# Editing a minibinder against a DUF2505 domain-containing protein

The target is a DUF2505 domain-containing protein from Acidimicrobiia.

Target sequence: MCDIGAVKFGFEQRWAAPVDAIMETYLDEGFWNGLDGFSNMAPPQLLSLDRDDAAGTALVRLRYKVNATLPAQAARFIDPDDVAWVQETEWDLTALTAQVRFLPVQAAGLMRASASIDVRADGADTVRELRGEFKVKIPLVGGRVEKAVVGDIGTNLEEEADAVAEHLGID

Starting binder sequence: NSNRLSSLDIFIFIVSFEEAVKEVLEEGLSEEEIKEKLEKVIDEFLEYFKELLKKLGIEMSEEEEREYLREFIKEIIEEYKKQ

Backbone model:
Amino acid sequence: MCDIGAVKFGFEQRWAAPVDAIMETYLDEGFWNGLDGFSNMAPPQLLSLDRDDAAGTALVRLRYKVNATLPAQAARFIDPDDVAWVQETEWDLTALTAQVRFLPVQAAGLMRASASIDVRADGADTVRELRGEFKVKIPLVGGRVEKAVVGDIGTNLEEEADAVAEHLGID
Amino acid sequence: NSNRLSSLDIFIFIVSFEEAVKEVLEEGLSEEEIKEKLEKVIDEFLEYFKELLKKLGIEMSEEEEREYLREFIKEIIEEYKKQ
């Protein structure tokens, strides 16, 4: 059995705010707990936010699940809670970098996604670069599946960035 | 846009199909009974898979759809054996 291959992707987000403000937002339980949701997904549930300033690290764990009625065929076999994943973001607060893992509650052996994040100042602005990859073990059609997933990731990242801006009261 | 595949549609299909297959594997049946029941799982999922293919813009005959799902079952069994 071989993986079909991974699709790589990259996205960039920018805010008219200092790096410290952006980082404190992402490390603020209130930000995560106050999210409304996204265009096609319920707001995430904050599972934990473990900050260790002495070590210069933080770990943020979010649970996402589908926010839709399951098709009748799927509903015979699963509940909506089975269609969920945990996003773990492990920060190096000195380097302002993170590793992101996507851990499905079910089907973990069939799908993998991961990313890295770099955050930096650019004058008065903050730039956040995300680079990642996604694999799914679905023969013959994986490329079209992967394109759809990458498109949704991009949309979700833009909506998250808008929420960060709203939290900070900026454009 | 109503025909556009979402990542959640894909995730739901994968999770539900895997669960249906695992239910058969967990029954402790003979190899022959497993094969027969897995073909019934394919029968149950054909219409659902056909709708996903439509959203992907992919045309397959029913024979090709069944062969694809058999290949997917092989992947699921391989992952099941690792547990």

Every structure and every effect on binding described here comes from computation, not experiment.

## The binder's helices and loops

Is any binding penalty predicted from the binder edits I14V, E23I and Y48F? Yes, a penalty. Binder V14 keeps isoleucine's contacts with target L110, M111 and I138, and position 23 still only grazes target F77. Without its hydroxyl, binder residue 48 loses target A74, while binder I12 loses target V83. Looser packing may be the cost. The starting design remains the incumbent, the best so far.

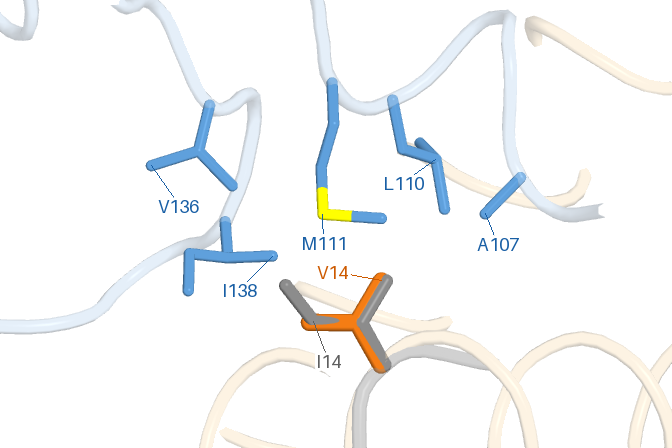
I14V beside target L110, M111 and I138, with the old side chain gray, the new one orange and target residues blue. Throughout, dashed lines are the polar contacts of just the one model drawn; some don't hold up in repeat predictions, and the text doesn't count them.

Is the L5I, I58L and E79Q variant predicted to bind more tightly or more loosely than the incumbent? Neither; it does about as well, and the incumbent stays. The leucine and isoleucine swaps preserve their contacts. Binder Q79 still rests against target G109 but gives up the salt bridge to target K137, suggesting that this charge pair is dispensable.

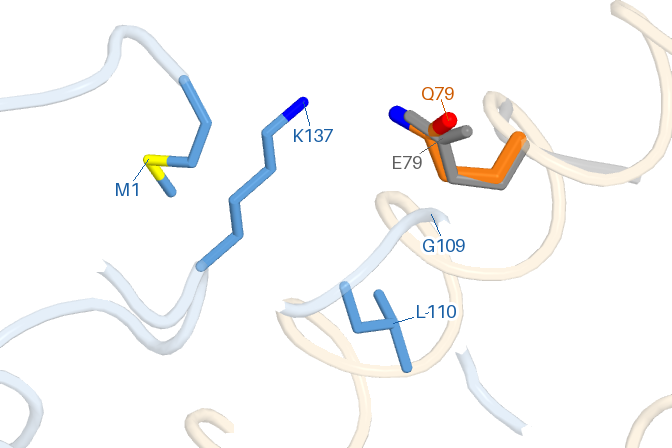
E79Q near target G109, L110 and K137.

Suppose you might order the F45K and E71K variant: should you expect better or worse binding? Far worse. Binder K45 hydrogen-bonds to the backbone of target Q73 and still meets target F77, but a charged chain probably replaces an aromatic partner poorly. Binder position 71 has only glancing contact before and after.

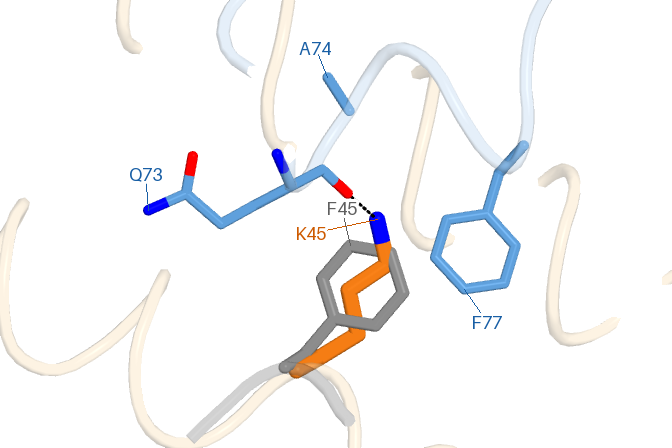
F45K beside target Q73, A74 and F77.

## The face of binder helix 1

Do E18S and A20F carry a predicted binding penalty? Yes, a large one. Binder E18 hydrogen-bonds to the backbone of target A107 and lies against target A107 and L110; the shorter serine hardly reaches either. Binder F20 adds target Q73, but binder V15 and S16 lose target I78, perhaps because the ring pushes the helix away.

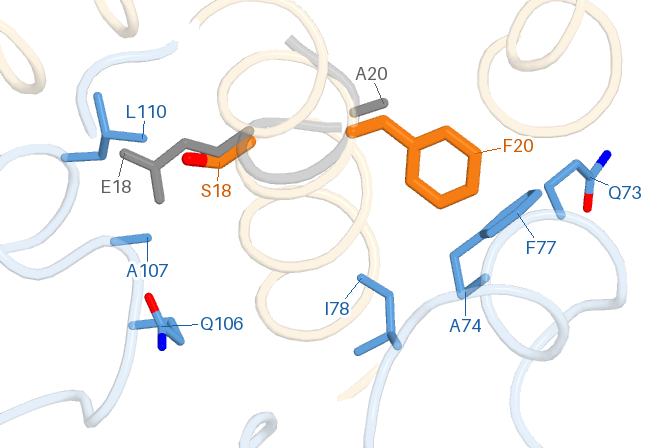
A20F and E18S with target Q73, F77, I78, A107 and L110.

Would F11E with I12F tighten or loosen the modelled binding? Loosen it, greatly. Binder F11 occupies a hydrophobic pocket formed by target V83, A84, W85, P104 and M111, of which glutamate retains only V83. Binder F12 adds target A68 and P71. Charge in a nonpolar pocket is a plausible cause, though bulk at 12 could contribute.

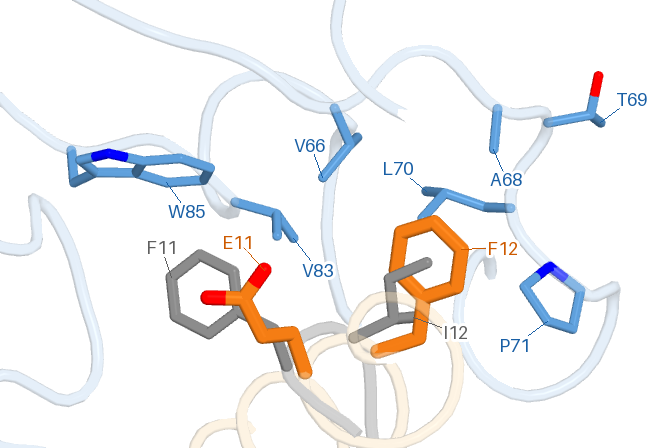
I12F and F11E among target V66, L70, V83 and W85.

As a candidate to order, is the F11M, V15A and E19D variant predicted to bind better or worse? Worse. Binder M11 keeps only target W85 and M111, binder A15 loses target I78 and D82, and binder D19 loses target F77. All three side chains shrink, so the cost may be shared.

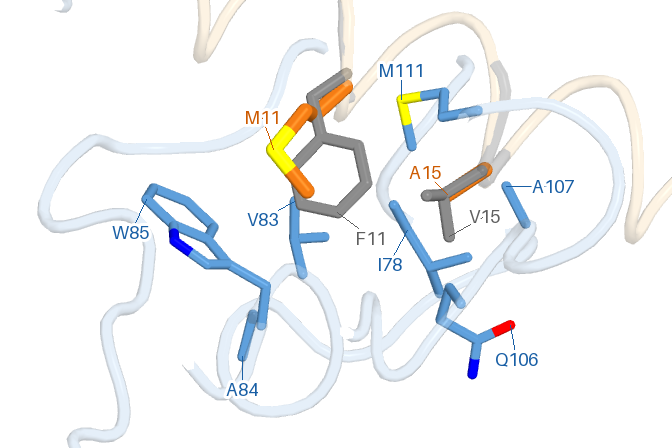
F11M and V15A with target I78, W85, Q106 and M111.

## Around target F77

Is there a computed binding penalty from S6T and E44I? None; there is a bonus, and both edits enter the incumbent. Binder position 6 still just brushes target D152. Binder residue 44 trades a backbone hydrogen bond to target Q73 for packing against target Q73, R76 and F77. That nonpolar coverage is the likelier explanation, although neither edit is tested alone.

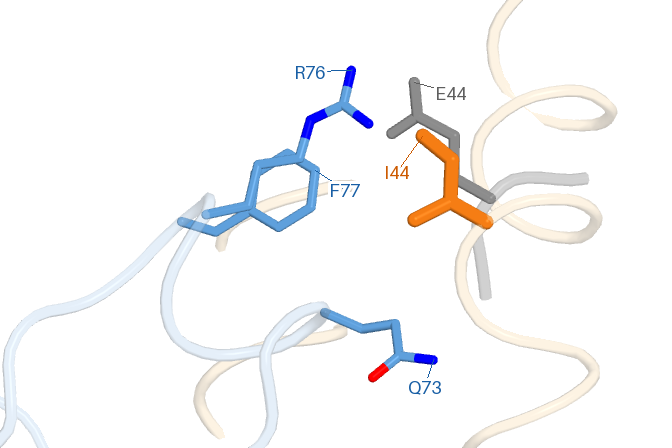
E44I beside target Q73, R76 and F77.

Against this new incumbent, is the E19M, F45T and Y68M variant expected to bind more tightly or more loosely? More loosely. Binder residues 19, 23 and 45 all lose target F77. Binder M68 gains target I138 but lacks tyrosine's hydrogen bond to the backbone of target P139. Uncovering the target's aromatic ring may account for part of the drop.

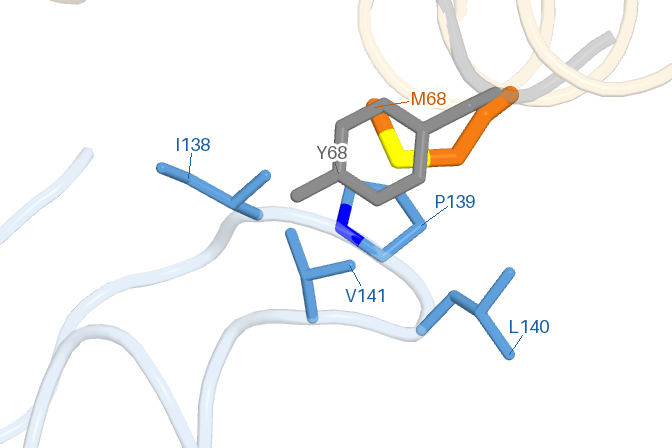
Y68M along target I138, P139, L140 and V141.

Before ordering A20I with E79Y, would you predict better or worse binding? The prediction is far worse. Binder Y79 loses the salt bridge to target K137, but so did the tolerated Q79. Binder I20 keeps target F77, yet binder S16 loses target I78, binder E19 loses target F77, and binder E18 loses its hydrogen bond. Bulk at 20 again seems to disturb helix 1, though the tyrosine may share the blame.

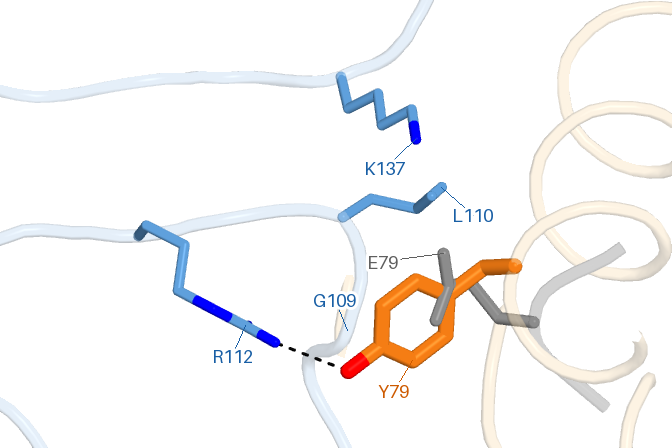
E79Y near target G109, L110, R112 and K137.

## The hydrophobic pocket and the target's K137 to V141 loop

Is any binding penalty expected from R4M, F11L and Y68V? None, and no bonus either, so the incumbent stays. Binder M4 loses the salt bridge to target D152, and binder V68 keeps only target L140. Binder L11 still reaches target V83, W85 and M111. New packing, including binder F72 against target K137 and P139, may compensate.

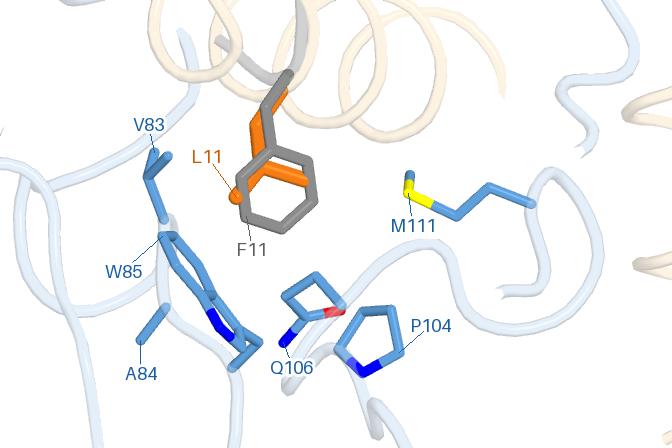
F11L among target V83, W85, P104 and M111.

Do E19Q, I58V and E75V make the computed binding tighter or looser? Tighter, and all three are carried forward. Each keeps its target partners: F77 and I78 for binder 19, V141 and R144 for 58, and K137 for 75. Elsewhere, binder F72 gains target P139, while binder E23 and Y68 shed some packing. These contacts do not clearly explain the gain.

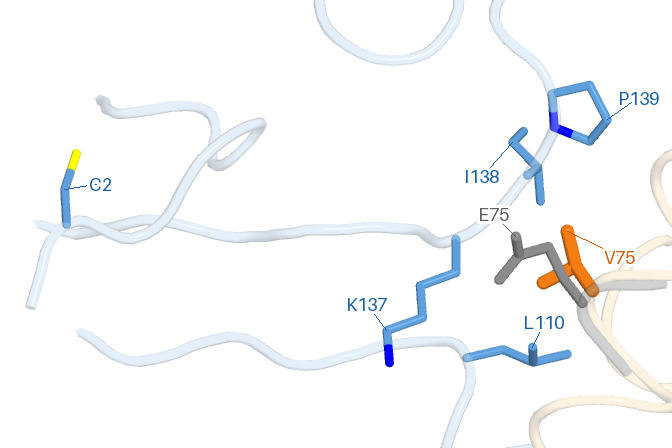
E75V near target L110, K137, I138 and P139.

## The binder's N-terminal end and the patch at target P71

If you order the L5P, S7G and Y48F variant, is it expected to bind better or worse than the updated incumbent? Worse. Binder P5 picks up target N40, but binder G7 loses serine's packing and side-chain hydrogen bond, retaining only a backbone bond to target D152. Binder F48 loses target Q73 and A74. Either missing hydroxyl could matter.

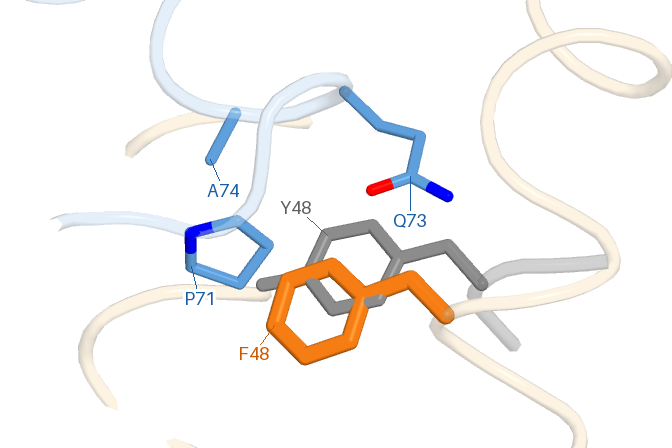
Y48F beside target P71, Q73 and A74.

Is there a modelled binding penalty from D9K, Y48F and K50S? Yes, there is. Binder positions 9 and 50 make no lasting target contact in either form, while binder F48 again keeps only target P71. Binder L8 also loses target W85, and binder I12 loses target V66. Suspicion falls on Y48F, but the charge changes could act indirectly.

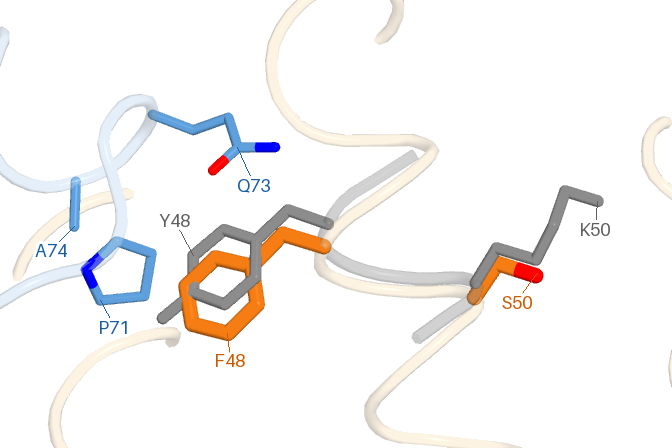
Y48F and K50S with target P71, Q73 and A74.

With R4I, F11A and Y48F, is predicted binding tighter or looser? Neither; it is about the same, and the edits are not kept. Binder I4 loses the salt bridge and binder A11 nearly vacates the pocket, while binder F48 retains target P71 and Q73. Binder L5 gains target N40 and D152, and binder T6 gains target A148, but these hardly explain why losing the pocket's ring costs so little.

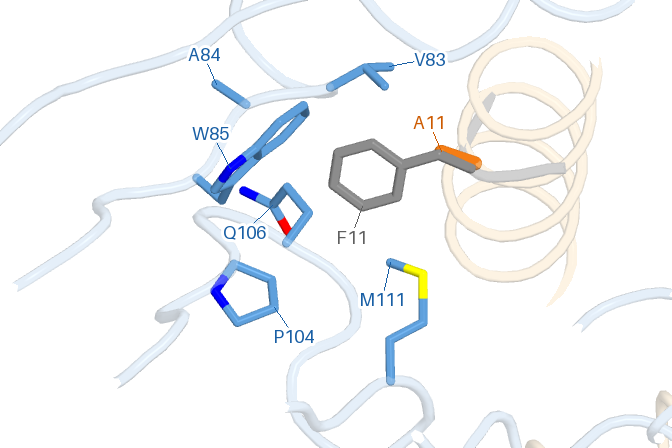
F11A among target V83, A84, W85, P104 and M111.

## Polar and nonpolar contacts along binder helix 1

For someone weighing an order, is S7G with E18Y predicted to bind better or worse? Far worse. Binder G7 again keeps only its backbone bond to target D152. Binder Y18 lies against target A107 and L110 but loses glutamate's hydrogen bond, suggesting that packing alone cannot replace these polar anchors.

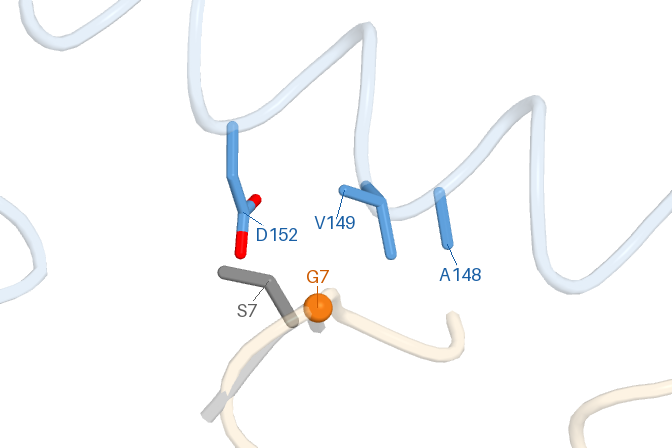
S7G beside target A148, V149 and D152.

Do I12L, S16F and Y48E bring a computed binding penalty? Yes, a heavy one. Binder L12 loses target L70 and V83, which the bulky binder F16 now touches. Binder E48 merely skims target P71, and binder I44 loses target R76. Crowding at 16 and charge in place of the ring at 48 are both plausible causes.

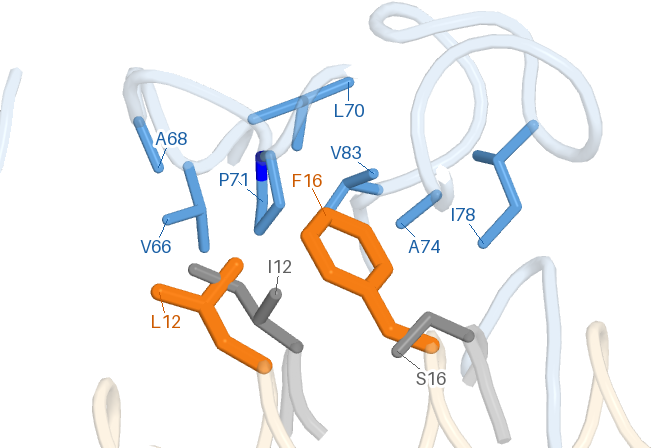
I12L and S16F among target V66, L70, A74, I78 and V83.

Is the I12M and V15M variant modelled to hold the target more tightly or more loosely? More loosely. Binder M12 loses target V83, and binder M15 shifts from target I78 and D82 to V83 and M111. Binder F11 loses target V83, A84 and P104, as though the longer methionine competes for its pocket.

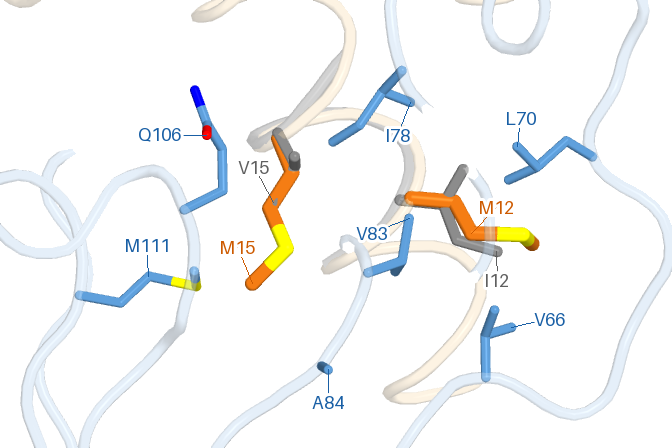
V15M and I12M with target V66, L70, V83, Q106 and M111.

## The whole interface

The best design by predicted binding carries S6T, E19Q, E44I, I58V and E75V, and its interface is modelled with confidence.

Final binder sequence: NSNRLTSLDIFIFIVSFEQAVKEVLEEGLSEEEIKEKLEKVIDIFLEYFKELLKKLGVEMSEEEEREYLREFIKVIIEEYKKQ

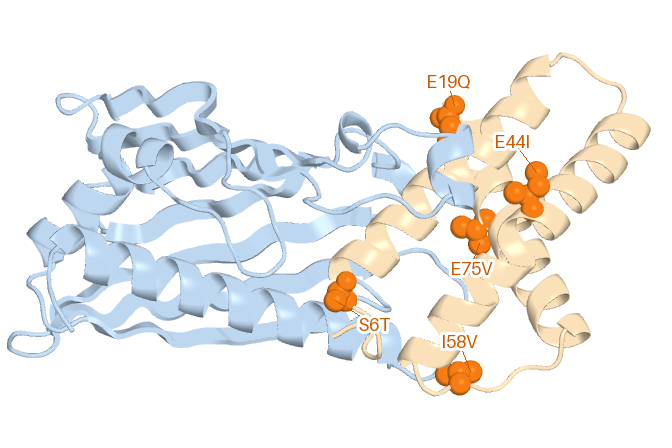
The final complex, with the target pale blue, the binder pale orange and side chains that differ from the start as orange spheres.

Because the edits come in groups, preferences at single positions are inferences. The predictions favor a closely fitted binder helix 1, with branched hydrophobic I12 and V15 against target V66, L70, I78 and V83, and small residues at binder 16 and 20. They also favor side-chain hydrogen bonds from binder S7 to target D152 and from binder E18 to the backbone of target A107.

Around target F77, they favor hydrophobic I44 and aromatic F45 on the binder, with tyrosine the safer choice at 48. Binder Q19, V58 and V75 are favored as a set. The salt bridges from binder 4 and 79 appear optional, and binder 11 can tolerate smaller nonpolar residues in some combinations, despite phenylalanine's extensive contacts.

The predictions argue against glutamate at binder 11 or 48, lysine or threonine at 45, bulk at 16 or 20, and edits that strip the hydrogen bonds at 7 and 18 or uncover target F77.